# Tuning a minibinder against a DUF4440 protein

The target is a DUF4440 domain-containing protein from Bacteroidota. Its binding site combines a helical patch, nearby strands and several loops, and the binder is a 65-residue miniprotein that faces it with two helices.

Target sequence: MKSQLEDQTTQAIQAILDRFVTVWNQKEVEAFGELFTKNAEFIDVVGQVALGKAAIKQQHEFPFTVVMKQAVLELKNLYARALKADLVMVSGNWKVEGSLTPDGKPLPTRNGVIQFVLELLDNQWKILLVHNSDNALPYDRQETFLEKK

Starting binder: MISRAEKERRLRTLAGFFDINLLYRIQEYLKSGGSDKEKFLKEIRDFIESYSKAFEEILNIKEER

Here is the predicted structure of the unmutated complex.
């Protein structure tokens, strides 16, 4: 993971995000929820907002058991930067392979952008915010306003 | 049995994945240059049928009262 942080902080945050991927791939909803702060927020790829750890668990229960049960998540191009001493943002990309239709037929690989905000609480980093978006675009947008590169 | 709220959440989640994955299938066809129209149409029909059945299964779950 590329980082503006001290090495020890980078390693601690990388470990949390490695566990995020691991428990997501295991479809372990209880363990997945424990990565988050009590008042964390999760915005999923379809724009649904879960407020709080319990809501985040509930938000993932159905997808993990049906449409995503065979899917494999990977995080890539992660970049960590401090917002404050106890508040870090990580931005990067996700890829999901092995999605199935409800009747078990293969679906294309999906990919997108993900941002995490992590908070240091009681010497432990926990996820305060996840904002997730899919690169599939339903409409043409005003992308001409994003001409500066 | 599930609560009415949980049934609604499942319906919305399934609809979102239907929408997203339909876009990916269309994008695959367009990237291929439209080379096999009949294959694409069959895949779209099967895709729609699969989700239609999944929606029906959710709707048929008995609600808590």
């Amino acid at each position: 993971m590329k980082s503006q942080l001290e090495d020890q902080t980078t390693q601690a945050i990388q470990a949390i995000l490695d566990r995020f991927v691991t428990v997501w791939n295991q479809k372990e909803v209880e363990a997945f929820g424990e990565l988050f702060t009590k008042n964390a927020e999760f915005i999923d790829v379809v724009g649904q907002v879960a407020l709080g750890k319990a809501a985040i668990k509930q938000q993932h229960e159905f997808p993990f058991t049906v449409v995503m049960k065979q899917a494999v998540l990977e995080l890539k191009n992660l970049y960590a930067r401090a917002l404050k001493a106890d508040l870090v943002m990580v931005s990067g990309n996700w890829k999901v392979e092995g999605s199935l239709t409800p009747d078990g037929k293969p679906l294309p690989t999906r990919n997108g952008v993900i941002q995490f905000v992590l908070e240091l609480l009681d010497n432990q980093w926990k996820i305060l915010l996840v904002h997730n978006s899919d690169n599939a675009l339903p409409y043409d947008r005003q992308e001409t306003f994003l001409e500066k590169k | 049995m599930i609560s009415r709220a949980e049934k609604e959440r499942r319906l919305r989640t399934l609809a979102g994945f239907f929408d997203i994955n339909l876009l990916y299938r269309i994008q695959e066809y367009l990237k291929s240059g439209g080379s096999d129209k009949e294959k694409f149409l069959k895949e779209i029909r099967d895709f729609i049928e699969s989700y239609s059945k999944a929606f029906e299964e959710i709707l048929n779950i008995k609600e808590e009262r």

Every structure and outcome here is a computational prediction, judged at the interface rather than measured. Each mutant is compared with the parent sequence, meaning the best design so far.

## Helix 1 and the surfaces it crosses

Q: Is the R10Q/T13S mutant predicted to bind more strongly than the parent sequence, or more weakly?

A: Neither; it comes out about the same. Both helix 1 positions still rest against target F62. Position 13 loses its hydrogen bond to target Q48, but the backbone of binder R12 picks one up, perhaps compensating. Neither mutation is kept.

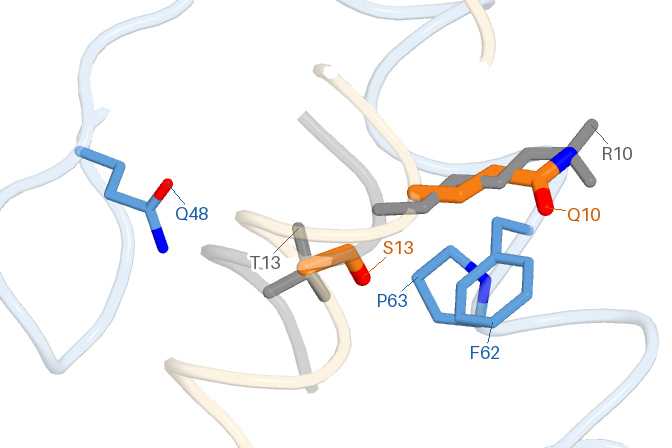
R10Q and T13S beside target Q48, F62 and P63, with old side chains gray, new ones orange and target residues blue. Dashes in these pictures mark polar contacts in a single prediction; a bond that most other predictions lack is treated as absent in the text.

Q: Could T13S with D46E weaken the interaction?

A: Unlikely; the model has it strengthening. S13 only grazes target Q48, F62 and P63, and the binder's R12 backbone again takes over the Q48 bond. On helix 2, E46 preserves the salt bridge to target K105. Glutamate's longer reach and greater helix propensity may help, though neither mutation is tested alone. Both enter the parent sequence.

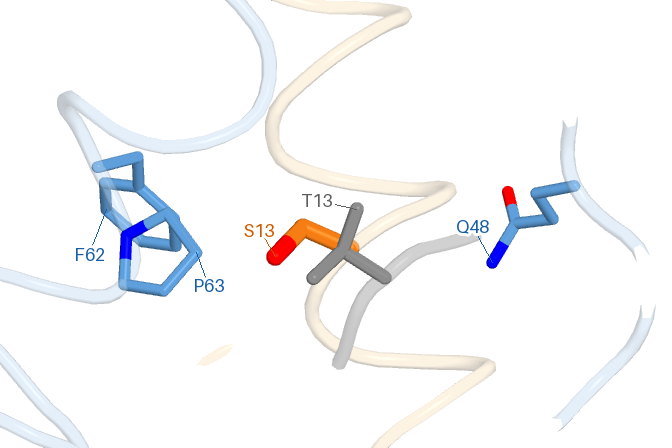
T13S near target Q48, F62 and P63.

Q: Say we make N21A. Gain, loss or no real change in predicted binding?

A: Loss. Either side chain touches target L107 from helix 1, but alanine may fill the space less well. The mutation is dropped.

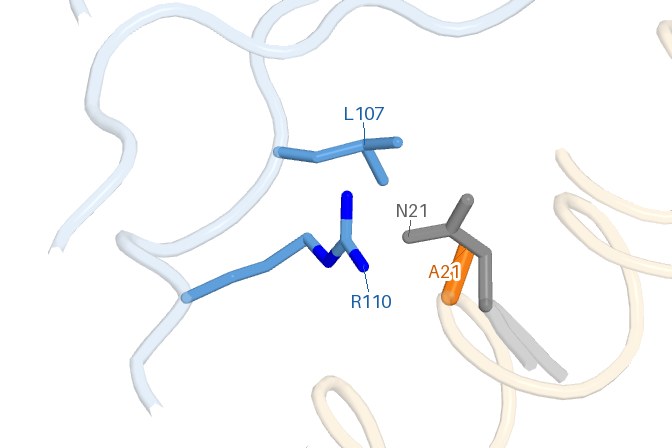
N21A near target L107 and R110.

Q: Is R10F with L30I expected to hurt binding?

A: Yes, badly. In the parent sequence, R10 lies against target F62 and L30 against target P138. The mutant has no reliable docked structure, so contacts cannot tell us which helix 1 change is responsible. Both are discarded.

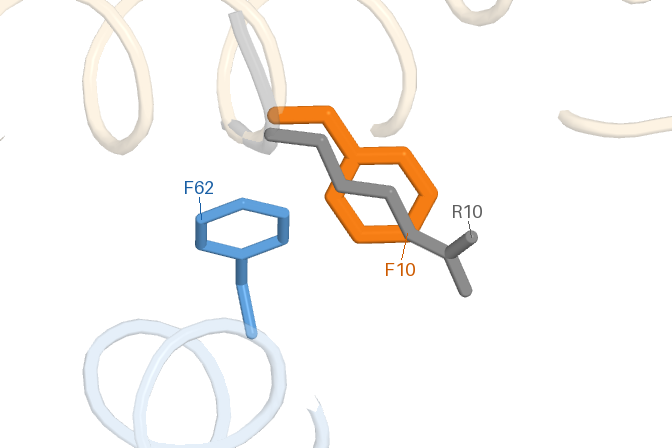
R10F with target F62.

Q: Does the R10M/L14A mutant show enhanced predicted affinity?

A: No, diminished. Position 10 moves from target F62 to Q58, while A14 settles against F62, which leucine only brushed. Farther away, binder Y24 loses its hydrogen bond to the target's N111 backbone, and binder F47 leaves target L107. Trimming leucine may reseat the helix unfavorably. The parent sequence stands.

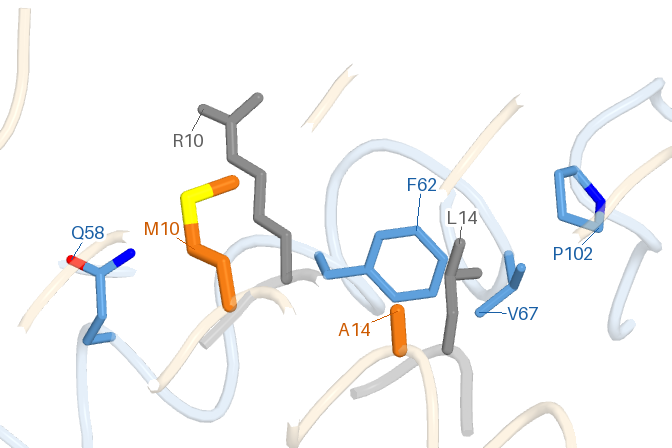
R10M and L14A among target Q58, F62, V67 and P102.

## Polar contacts and helix packing

Q: Which better describes R10K with E46N in the model, a stronger binder or a weaker one?

A: A much weaker one, with no dependable binding arrangement. Lysine keeps the positive charge at the position facing target F62, but neutral asparagine cannot form E46's salt bridge to target K105. That is a plausible cause, though unproven. Neither is retained.

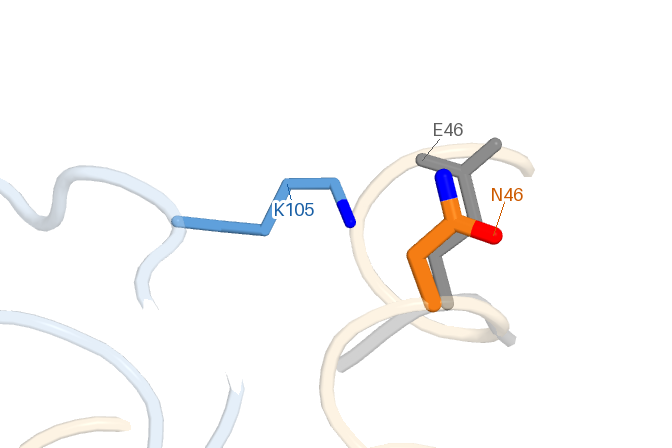
E46N with target K105.

Q: Could S13T with L30M weaken the interaction?

A: Yes, it is predicted to. Threonine regains its hydrogen bond to target Q48 and its packing on F62, but the bond from the binder's R12 backbone disappears. M30 also gives up leucine's contact with target P138. Restoring a hydrogen bond is no guarantee of progress, and both mutations are dropped.

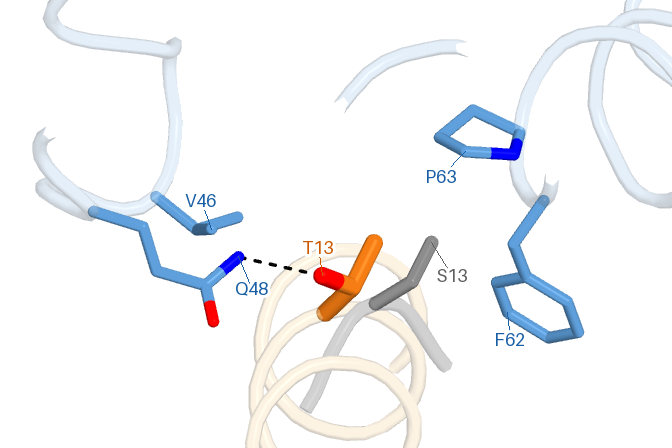
S13T near target V46, Q48, F62 and P63.

Q: Suppose we introduce L14K and L23W. Is that a modelled gain, a loss or no real change?

A: A loss. K14, like leucine, only skims target F62 and P102, and W23 still meets target A136. However, the binder shifts, pulling its R9 and R10 off target Q58 and F62. Tryptophan's bulk or the new charge could be responsible. The parent sequence stays.

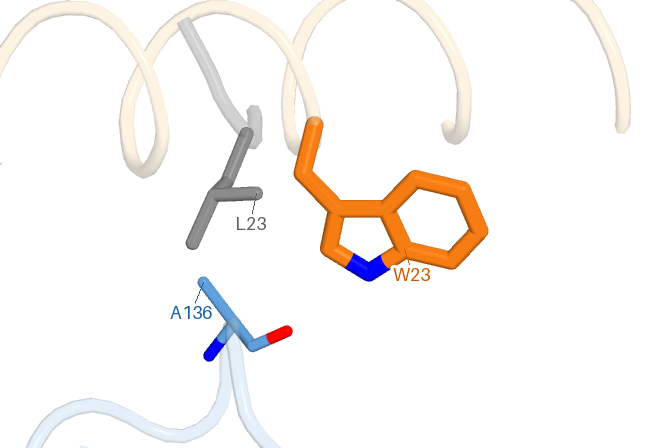
L23W beside target A136.

## Around the target's P102 loop

Q: Does N21A with Y51F hurt predicted binding?

A: No, it is essentially neutral. A21 still touches target L107. On helix 2, removing the hydroxyl leaves F51 against target T101 as well as P102. Since N21A alone fares worse, Y51F seems to offset it. The pair is not adopted.

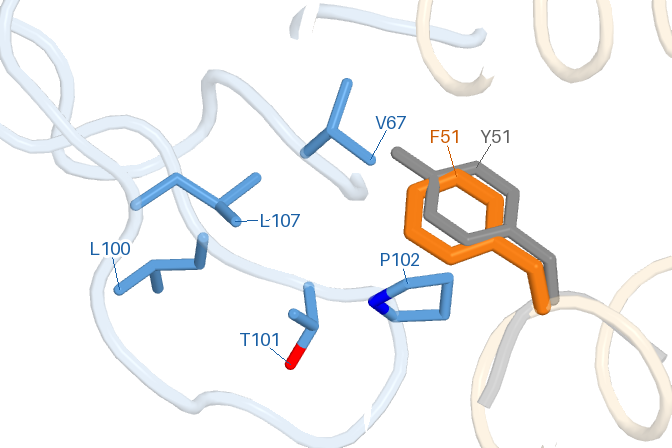
Y51F among target V67, L100, T101, P102 and L107.

Q: Does the R10Q/Y51F mutant have enhanced computed affinity?

A: Yes, enhanced. Q10 keeps arginine's contact with target F62, and F51 again covers target T101 and P102. Together with the previous mutant, this suggests that a plain hydrophobic ring suits the loop, although glutamine may contribute too. Both are carried forward.

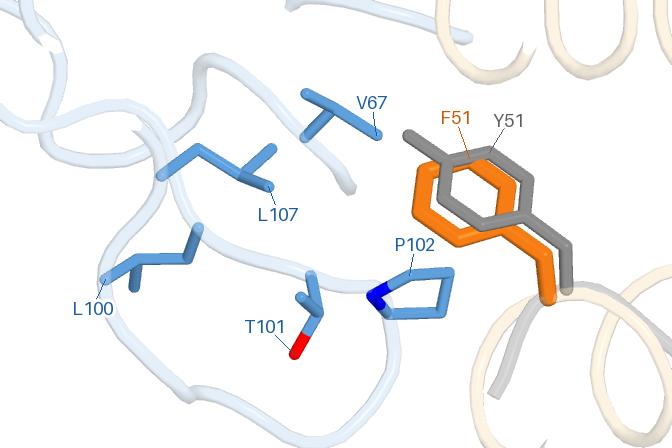
Y51F beside target T101 and P102, with V67, L100 and L107 nearby.

## Helix 1 from target M68 to L137

Q: Should F17Y with E28P give a stronger binder or a weaker one?

A: A weaker one, by prediction. Y17 keeps phenylalanine's contacts with target P63, V67 and M68, but brings a hydroxyl to this greasy patch. P28 loses glutamate's contact with target P108, and proline tends to disrupt helices. Binder E46's salt bridge also breaks. Either mutation could be at fault, and neither is kept.

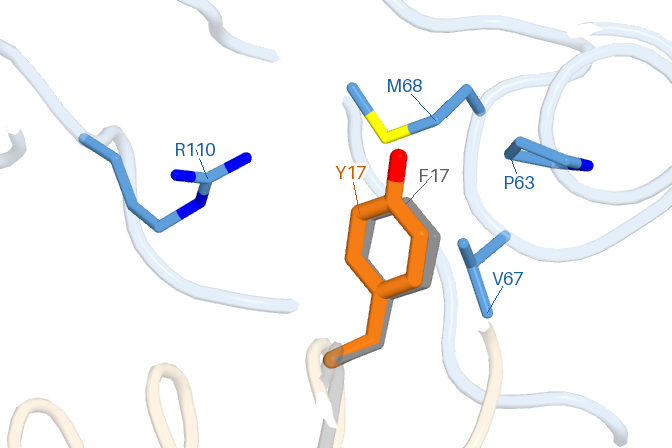
F17Y near target P63, V67, M68 and R110.

Q: Could N21A weaken the interaction in the current parent sequence?

A: Yes, the model again says it does. Alanine still reaches target L107, and binder I20 gains contact with target V46, so the contacts offer no clear explanation. N21 stays.

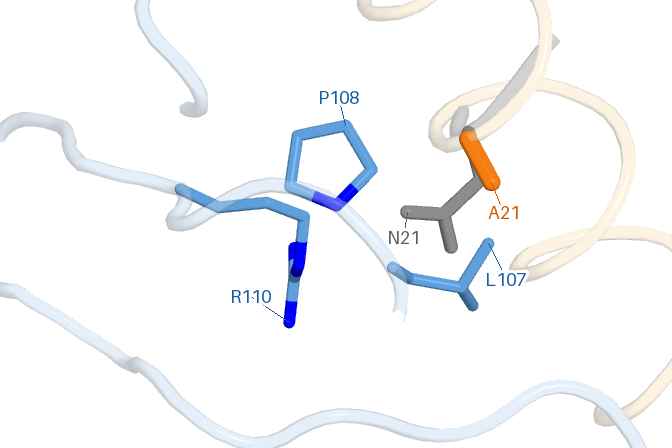
N21A beside target L107, P108 and R110.

Q: Say we combine R25L and Q27E. Gain, loss or no real change in expected binding?

A: Gain. L25 forfeits arginine's hydrogen bond to the target's P106 backbone but stays against P108, whose nonpolar ring probably suits leucine. Position 27 shifts from target P138 to L137. Their separate contributions are unknown, and both join the parent sequence.

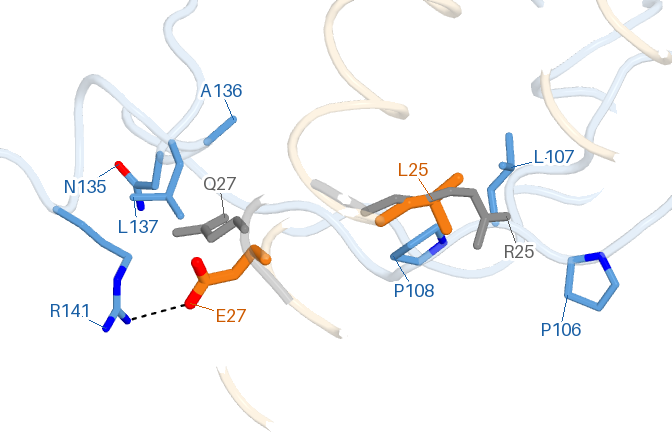
R25L and Q27E near target P106, L107, P108, A136, L137 and R141.

## Helix 2 and its helix 1 neighbors

Q: Does F55M hurt binding in the model?

A: No, it actually helps. Neither side chain at this helix 2 position makes lasting contact with the target. Binder E6 no longer sits near the like-charged target E61, so a subtle repositioning may be involved, but the contacts do not settle it. M55 is kept.

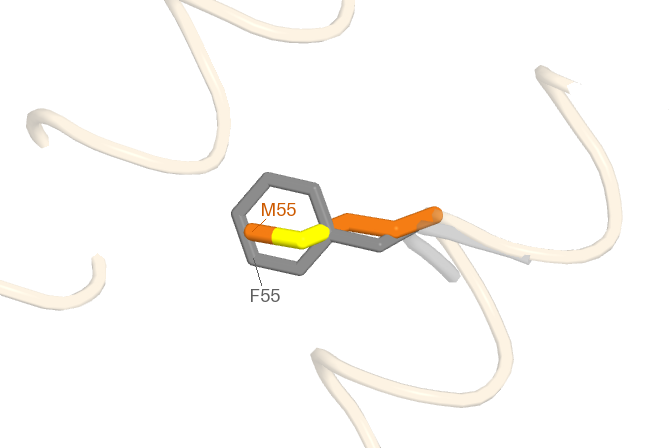
F55M, with no target residue close enough to be drawn.

Q: Does L23Y with S50Q enhance predicted affinity?

A: No, it is sharply diminished, and no credible complex emerges. In the parent sequence, L23 meets target A136, while S50 hydrogen-bonds to both the backbone and side chain of target D103. Both replacements are larger and may crowd these spots. Neither is kept.

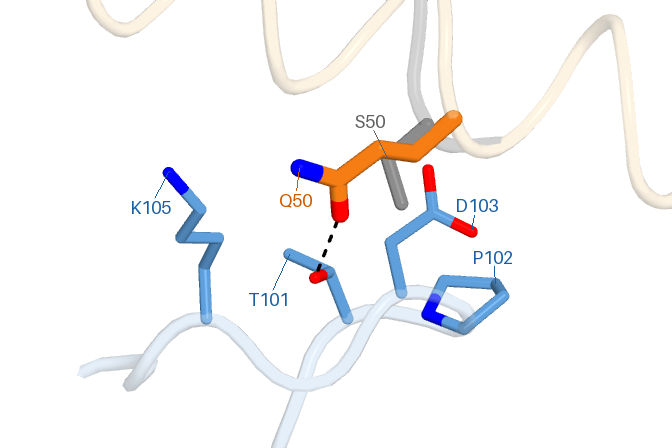
S50Q near target T101, P102, D103 and K105.

Q: Is the F17W/F51Y mutant modelled as a stronger binder or a weaker one?

A: A far weaker one. W17 trades target V67 for F62, while binder Q10 and S13 lose their hold on F62, suggesting that the larger ring displaces them. Y51 keeps target P102 but loses T101, and binder E46's salt bridge breaks. Both mutations are discarded.

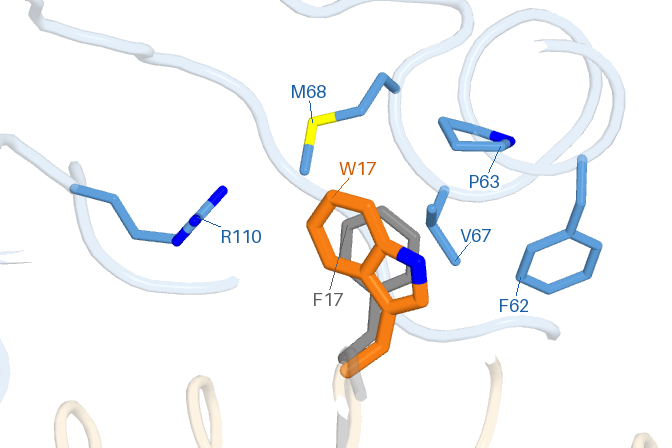
F17W among target F62, P63, V67, M68 and R110.

## What this target wants

The best design carries R10Q, T13S, R25L, Q27E, D46E, Y51F and F55M. It is predicted to bind far better than the starting binder, with a confidently modelled interface.

Final binder: MISRAEKERQLRSLAGFFDINLLYLIEEYLKSGGSDKEKFLKEIREFIESFSKAMEEILNIKEER

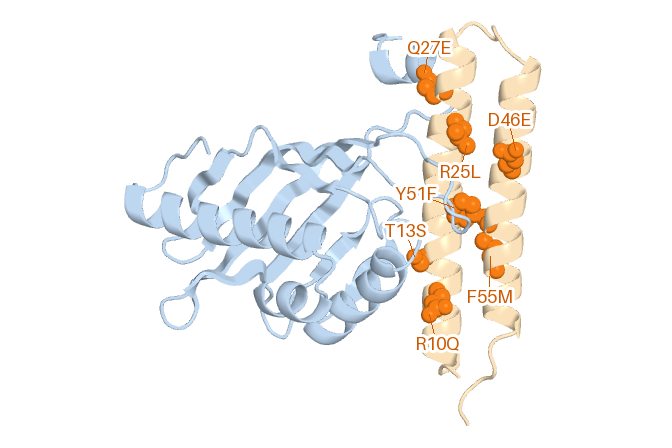
The final complex, with the target pale blue, the binder pale orange and side chains that differ from the start as orange spheres.

On helix 1, the predictions favor Q10, a small S13 and L14 around target F62, with phenylalanine at 17 against target P63, V67 and M68. They also favor N21 beside target L107, and leucines at 23 and 25 against target A136 and P108. Binder Y24, never mutated, appears to be an anchor, packing widely and hydrogen-bonding to target D134 and the N111 backbone.

On helix 2, they favor an acidic residue at 46 for target K105, a small hydrogen-bonding serine at 50 for target D103, and phenylalanine at 51 over target T101 and P102. Methionine at 55 seems to help indirectly.

The clearest thing to avoid is alanine at binder position 21. Larger rings at 17 or 23, proline at 28, replacing L30, removing the charge at 46 and lengthening 50 also go with weaker predicted binding, though each is seen only alongside another mutation.